# A nanobody against a folate-pathway kinase, mutation by mutation

The surface covered by this nanobody is a helix lying beside a strand and its adjoining loop, with acidic side chains next to a hydrophobic patch. It belongs to 2-amino-4-hydroxy-6-hydroxymethyldihydropteridine pyrophosphokinase, a folate biosynthesis enzyme, from Rhodospirillales. All structures and binding outcomes here come from computation, not measurement.

Target sequence: MVRVYLALGGNLGDRHLSLETAIDRLQEHVVIDQQSGIYETAPMYVADQPAFLNMVVSGVTDLTPLALLDFLKRLESEIGRVPSVVNGPRQIDLDILFFGDTVLNSERLTLPHPRIAERAFVLVPLCDIAPDLIGPTEPLSISQLLAQVPGRDTVQPCV

Starting nanobody: QVQLQESGGGLVQAGGSLRLSCAASGTGFYVYIMGWYRQAPGKEREFVATIRLSGRTEYADSVKGRFTISRDNAKNTVYLQMNSLKPEDTAVYYCAVSLYIIWVIRGGEPYWGQGTQVTVSS

In silico complex, binder last:
């Protein structure tokens, strides 16, 4: 069993139901035992789309990194990923942030996720559950990365 | 703050039915899981049923087929239809709600109602 950290986000449809459905389905292959708060963020790349809900969960899995990726892509499709402009509205988006200490750089999957340190909407919820985590390719903890990331003020607790 | 208002308890003959309801009210929250627990005198509080935002349900084995949980998401209200009641169902029934998607320690303790008494006489 390997510990994984997964980011969930979406800004289309019933966002709360999409997060609940995704987490329910994730438990088919991931024993989830930690959940961040749920945060609302403005879209970063396309104006005039709805705000995102973002959260992070962690748990343990017997899946390999690529099998987990395949599972996540299947869930995104089944929950209703809607084709849109690049970085446009999404029913649900599921990303692998960390897969234990695995470092992977392939066409289909880069681990740890390459954009963690740049994204306040990832770091804020990730800090709820793993503030002291130091990934295999980064010298700073999640809390230290959060302290220096731009855009933190755009990430607000939901409700 | 979340406030829970339970109703529908009372005294009923064995074989009878009762319907419990619990409304969650207040500001600044979103309810993911709603459910019912019960505590008989001298016993620990035990799980009865839960229902998710999606409508997916879980039941304790002791109540399957006799109890039905449902929810009205627009009213943030959960219901427990209890049929074929037995003296062993006598307990205080507690409404529980979670503002988190998962029932884990880190994911949040549920908010509890004050409880409503259900008494089933033989």
């Amino acid at each position: 069993m390997v510990r994984v950290y997964l980011a969930l986000g979406g800004n289309l449809g019933d966002r709360h139901l999409s997060l609940e459905t995704a987490i329910d389905r994730l438990q088919e292959h991931v024993v989830i035992d930690q959940q961040s708060g749920i945060y609302e963020t403005a879209p970063m790349y396309v104006a005039d789309q709805p705000a995102f809900l973002n959260m992070v969960v962690s748990g343990v899995t017997d899946l390999t990194p690529l099998a987990l990726l395949d599972f996540l892509k299947r869930l995104e499709s089944e929950i209703g990923r809607v084709p849109s402009v690049v970085n446009g509205p999404r029913q649900i988006d599921l990303d692998i942030l960390f897969f234990g200490d695995t470092v992977l750089n392939s066409e289909r999957l880069t681990l740890p996720h390459p954009r963690i340190a740049e994204r306040a909407f990832v770091l804020v919820p990730l800090c709820d559950i793993a503030p002291d985590l130091i990934g295999p390719t980064e010298p700073l903890s999640i809390s230290q990365l959060l302290a220096q990331v731009p855009g933190r003020d755009t990430v607000q607790p939901c409700v | 703050q979340v406030q829970l208002q339970e109703s529908g308890g009372g005294l009923v003959q064995a074989g009878g039915s009762l319907r419990l309801s619990c409304a969650a009210s207040g500001t600044g929250f979103y309810v993911y899981i709603m459910g019912w627990y019960r505590q008989a005198p001298g016993k620990e509080r035990e799980f009865v049923a839960t229902i998710r935002l999606s409508g997916r349900t879980e039941y304790a084995d002791s109540v399957k087929g006799r109890f039905t949980i449902s929810r009205d998401n627009a009213k943030n209200t959960v219901y427990l239809q209890m049929n074929s009641l037995k003296p062993e169902d006598t307990a205080v029934y507690y409404c529980a709600v979670s503002l988190y998607i998962i029932w884990v320690i880190r994911g949040g303790e549920p908010y509890w109602g004050q409880g409503t008494q259900v008494t089933v006489s033989s």

Numbering runs sequentially along each chain and follows no antibody scheme. The target's helix presents H16, L17, L19, E20, I23 and D24, its strand runs from I32 to Q35, and I38, M55 and V159 lie nearby. The nanobody's CDR1 loop meets target H16, CDR2 faces the acidic residues, and CDR3 reaches the strand and the hydrophobic patch.

Every mutation is in the nanobody. Each candidate is made from, and compared with, the best design so far, called the template.

## 1. Y30Q

In CDR1, Y30 rests its ring against target H16. Replacing it with glutamine is predicted to weaken binding greatly, and the starting design remains the template. No reliable bound structure emerges, but a flexible amide is probably a poor substitute for a flat ring against histidine.

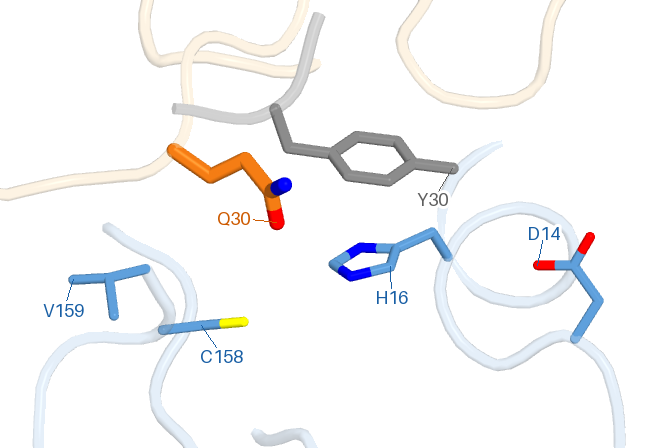
Y30Q, with the old side chain in gray, the new one in orange, and target D14, H16, C158 and V159 in blue. Only one of the repeated predictions is pictured each time, with dashes for its possible hydrogen bonds; the description keeps to bonds found in a majority of the models.

## 2. I102P and R106G

Both mutations are in CDR3. I102 touches target I23 and I32 and makes a backbone hydrogen bond to target Q35, which R106 only grazes. The candidate scores far below the template and is dropped, its placement uncertain. Proline lacks a backbone NH and could disrupt pairing with the strand, while glycine could loosen the loop. Either may be responsible.

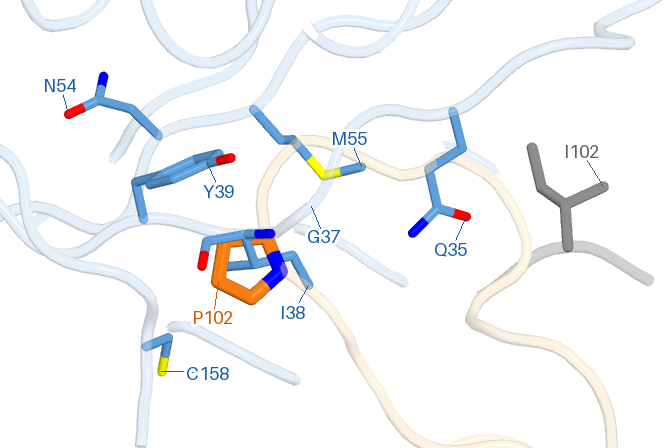
I102P, with the variant laid onto the template's pose, near target Q35, G37, I38 and M55.

## 3. R52V

R52 in CDR2 lies against target E20 and forms a salt bridge with target D24. With valine there, the modelled interaction gets much weaker, so arginine stays. The complex cannot be modelled with confidence, but a short, neutral side chain presumably offers neither the reach nor the charge these acids favor.

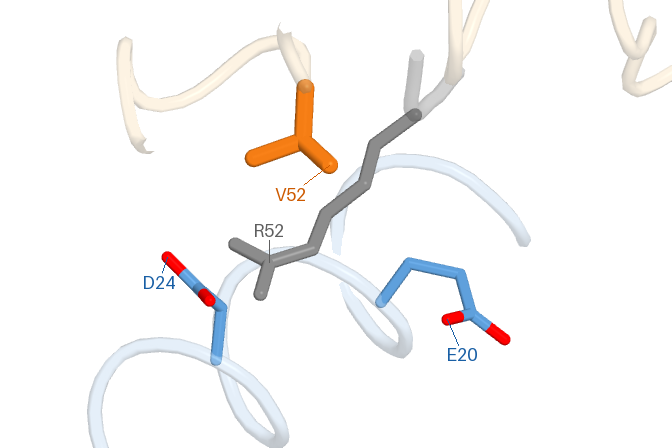
R52V beside target E20 and D24.

## 4. F29H, S54P and R56E

F29 brushes target V159, S54 makes a backbone hydrogen bond to target E20, and R56 forms a salt bridge with target D24. Together the mutations are expected to hurt badly, and none is kept. With no dependable pose, the cause is conjecture: glutamate brings negative charge toward an acidic surface, and proline may disturb the CDR2 backbone.

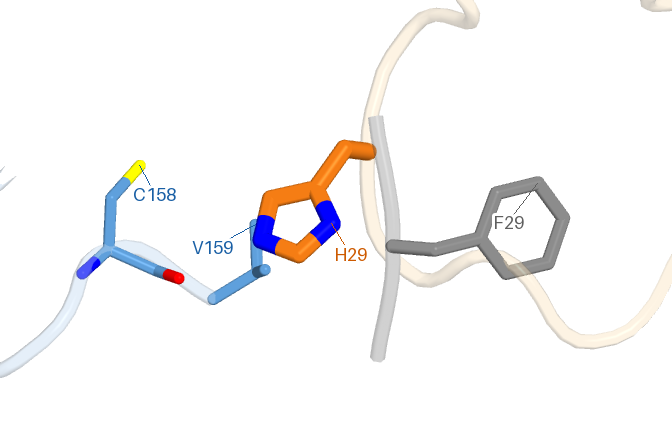
F29H, with the variant superimposed on the template's pose, near target C158 and V159.

## 5. Y32F, R52D and L53Q

Nanobody Y32 hydrogen-bonds to target H16 and contacts both it and target I38. R52 pairs with target D24, while L53 covers target H16 and L17 and makes a backbone hydrogen bond to target E20. This candidate is far inferior by the score and is set aside. Its binding geometry is unresolved, and each mutation has a plausible cost: a lost hydroxyl, a reversed charge, or a polar group in a hydrophobic contact.

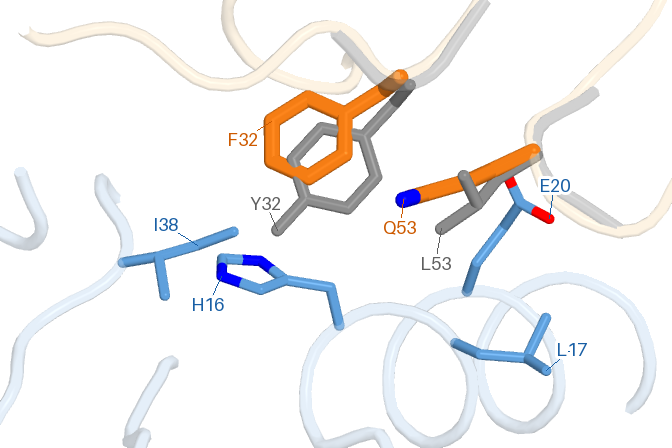
Y32F and L53Q, overlaid on the template's pose, with target H16, L17, E20 and I38.

## 6. F29Y, Y32W and R52K

These mutations preserve chemical class. F29 sits at the fringe by target V159, Y32 against target H16 and I38, and R52 against target E20 and D24. The combination scores far below the template, which is retained. No convincing complex results. Tryptophan may be too bulky for the tyrosine's place, but the loss cannot be assigned to one mutation.

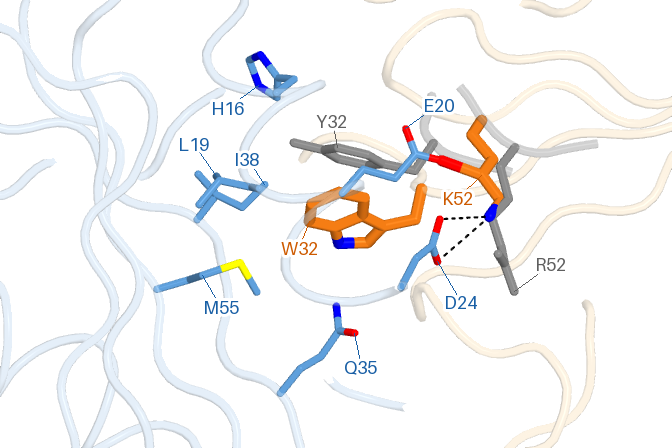
Y32W and R52K among target residues including H16, E20, D24 and I38.

## 7. G28S, Y30F and Y100R

G28 hardly reaches target V159, Y30 lies on target H16, and Y100 lies on target Q35. The set is predicted to strengthen binding, and this candidate becomes the template.

S28 now rests against target V159, while F30 and R100 keep their predecessors' partners. Nanobody I102 gains packing against target Q35 and loses it against target I23. The hydroxyl at position 30 thus appears dispensable. The gain might come from serine's added contact or from arginine's charge near an acidic surface, but the effects are not separated.

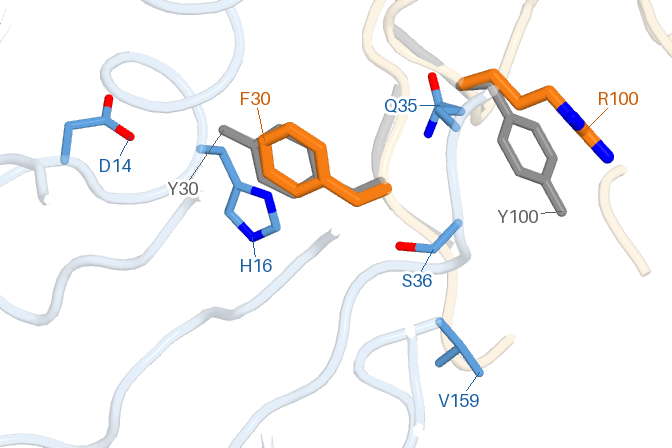
Y30F and Y100R with target residues including H16, Q35 and V159.

## 8. F30S, R52Y and I102W

F30 contacts target H16, R52 only skims target E20 and D24 in this template, and I102 sits against target I32 and Q35. The modelled interaction gets far weaker, and the mutations are discarded. No trustworthy pose shows why. Losing the ring at 30 and the charge at 52 echoes candidates 1 and 3, and tryptophan may crowd the strand.

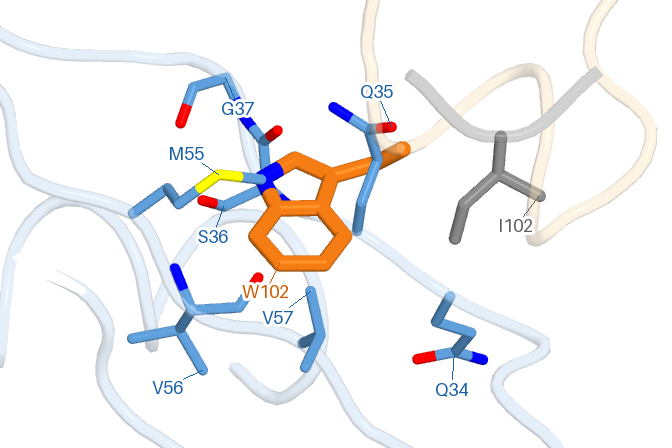
I102W, with the variant placed on the template's pose, near target Q34, Q35, S36 and M55.

## 9. R52K

Here R52, in marginal contact with target E20 and D24, becomes lysine with no other mutation. The candidate is superior by the score and takes over as the template.

K52 lies against both acids and forms a salt bridge with target D24, while nanobody R56 loses its own bridge to that residue. Lysine's compact charged tip probably fits this spot better. The same mutation was part of candidate 6, so that loss likely reflects its companions or the earlier template.

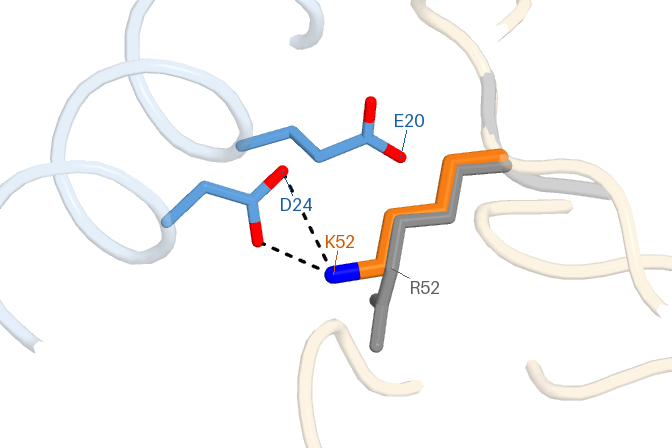
R52K facing target E20 and D24.

## 10. V31I and I33V

Neither V31 nor I33 in CDR1 makes lasting contact with the target. Exchanging their side chains leaves predicted binding about the same, and the template stands. The new residues also stay clear of the target, so these small hydrophobic changes seem to be easily absorbed.

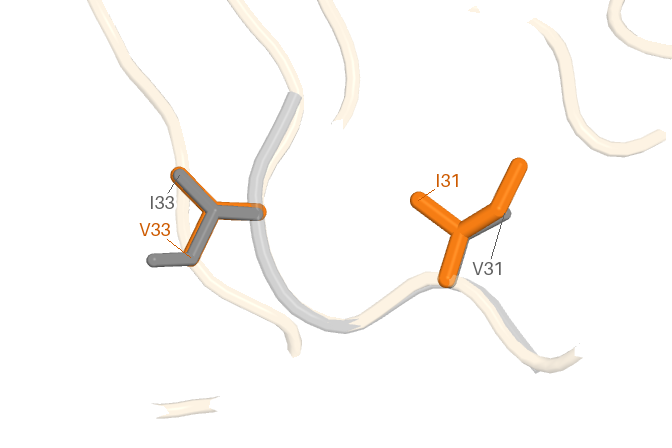
V31I and I33V, with no target residue close enough to draw.

## 11. I105V, G108E and P110D

I105, G108 and P110 belong to a stretch of CDR3 where none of them steadily touches the target. The candidate scores about level with the template and is not adopted. The replacements find no stable partners, although nanobody I102 picks up a contact with target Q34. The added acids are presumably tolerated because they stay off the interface.

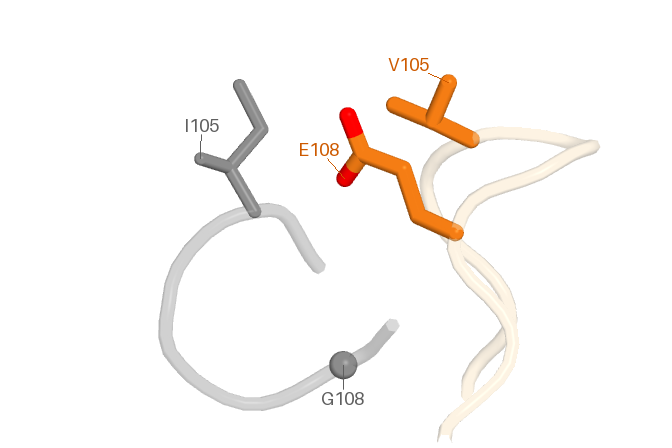
I105V and G108E, with the old binder laid onto the new pose and no target residue near enough to show.

## 12. W103V

W103 in CDR3 has no persistent target contact. Valine in its place is expected to hurt greatly, so tryptophan is kept. The nanobody can no longer be placed reliably, and direct contacts do not explain the loss. The large ring may support the loop shape that presents nanobody I101 and I102.

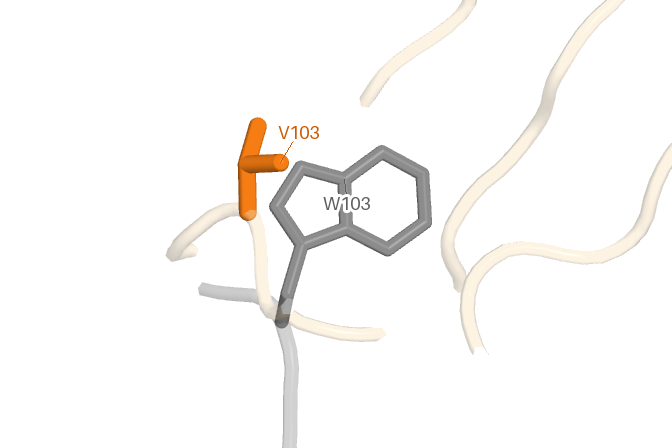
W103V, with no target residue within drawing range.

## 13. V104N and E109F

V104 and E109, also in CDR3, both lack a steady partner on the target. With these mutations the modelled interaction gets stronger, and both enter the template.

Neither new residue settles on the target, but others in the loop gain contacts. Nanobody I101 reaches target I38, and nanobody I105 reaches target I32, now lying along the strand through Q35. This suggests an indirect effect on loop shape, from either mutation or both.

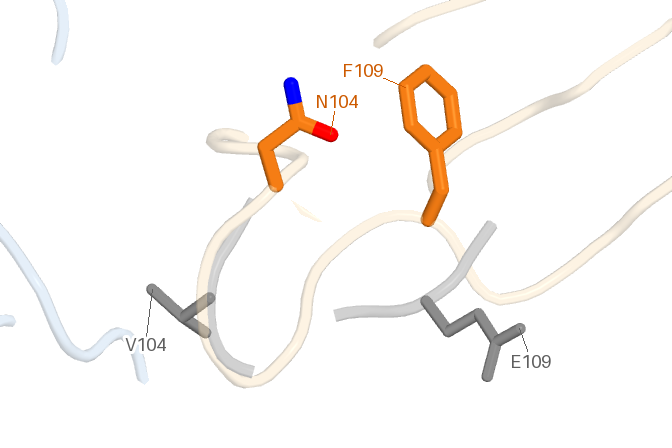
V104N and E109F, with the old binder overlaid on the new pose and no target residue close enough to appear.

## 14. V31I, I105V and P110D

V31 and P110 remain off the interface, whereas I105 contacts target I32, D33, Q34 and Q35. This candidate scores below the template and is not carried forward.

V105 makes no steady target contact, and neither do the other new residues. All three mutations appeared in neutral candidates earlier, when I105 had no contact to lose. Shortening it is therefore the likeliest cause, though it is not tested alone. A position's tolerance can change as the template changes.

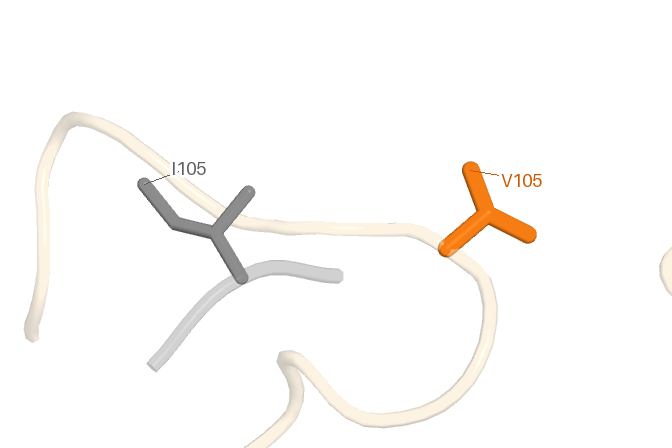
I105V, with the old binder set onto the new pose and no target residue near enough to draw.

## 15. Y32L, K52S and I105P

Each CDR receives a mutation. Y32 engages target H16 and I38, K52 bridges to target D24, and I105 follows the target strand. The combination is predicted to weaken binding sharply, leaving the template unchanged. The pose is uncertain, but leucine cannot supply tyrosine's hydroxyl, serine cannot form a salt bridge, and proline constrains the backbone. Any of these could contribute.

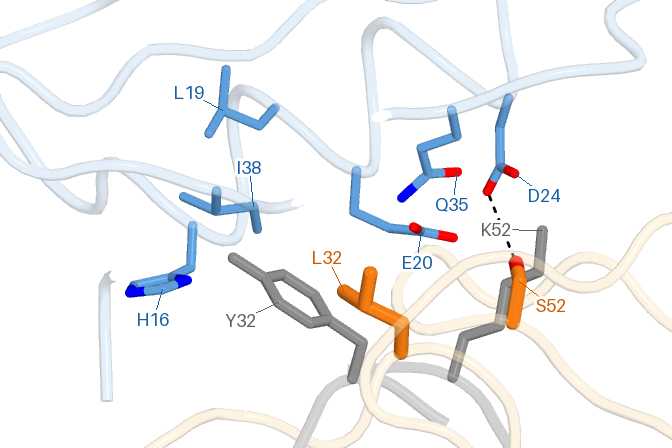
Y32L and K52S near target residues including H16, E20, D24 and I38.

## 16. S54Y

S54 holds target E20 through both backbone and side-chain hydrogen bonds. The tyrosine variant is far inferior by the score, and serine remains. No well-defined complex is predicted. A small residue probably suits this close approach to the helix, whereas tyrosine adds bulk and carries its hydroxyl much farther out.

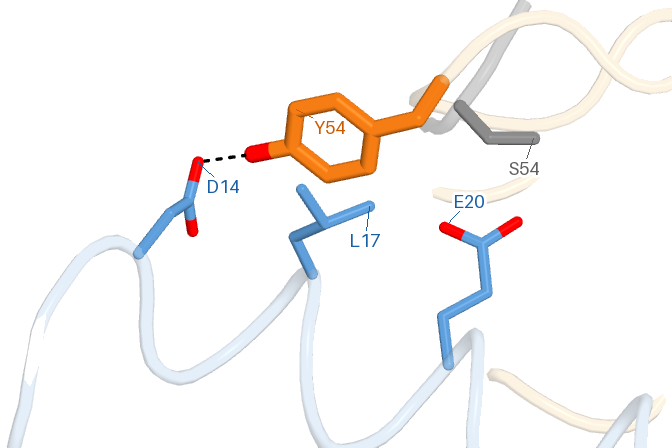
S54Y beside target D14, L17 and E20.

## 17. F30Y, V31A and K52R

F30 lies on target H16, V31 has no regular target contact, and K52 engages target E20 and D24. The mutations, two of which restore starting residues, put the candidate far below the template in score, and it is dropped.

Y30 still contacts target H16 and A31 stays off the target, but R52 merely grazes target E20. Nanobody R56 regains its bridge to target D24, while S54 loses its side-chain hydrogen bond to target E20 and I105 loses target I32 and Q35. The result fits the preference for lysine in candidate 9, although the CDR1 mutations may share responsibility.

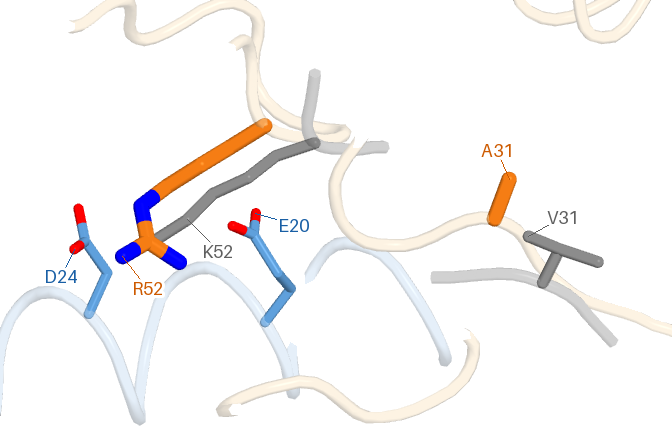
K52R and V31A, shown with target E20 and D24.

## The final design

Candidate 13 is the best overall. It carries G28S, Y30F, R52K, Y100R, V104N and E109F, scores far above the starting nanobody, and has a confidently predicted interface.

Final sequence: QVQLQESGGGLVQAGGSLRLSCAASGTSFFVYIMGWYRQAPGKEREFVATIKLSGRTEYADSVKGRFTISRDNAKNTVYLQMNSLKPEDTAVYYCAVSLRIIWNIRGGFPYWGQGTQVTVSS

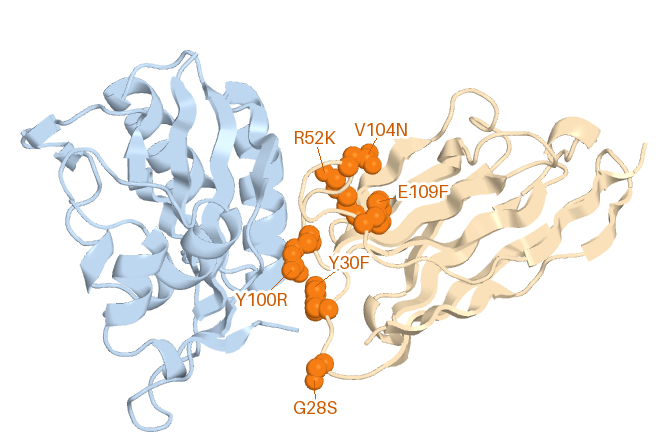
The whole final complex, with the target in pale blue, the nanobody in pale orange, and side chains that differ from the start as orange spheres.

## What this target wants from a binder

Around target H16, the predictions favor an aromatic ring at nanobody position 30, alongside Y32 and L53. The latter two were changed only in combinations, so their individual importance is less certain. At target E20 and D24, the favored partners are lysine at 52 and a small hydrogen-bonding serine at 54.

In CDR3, the predictions favor branched hydrophobic side chains on a backbone free to hydrogen-bond. I101, never mutated, contacts target L19, E20, I23, I38 and M55, while I102 and I105 cover the strand. Nanobody I101, I102, R106 and G107 all make backbone hydrogen bonds with target Q35, and R106 also bonds to target Q34. At the edges, S28 meets target V159 and R100 meets target Q35 and G37. W103 and the N104 and F109 pair are favored despite lacking steady target contact, probably because they shape the loop.

The predictions argue against removing the ring at 30 or 103, losing the positive charge at 52, and adding bulk at 54. With less certainty, they also disfavor acids in CDR2, proline at contact positions, and shortening I105 once it lies against the strand.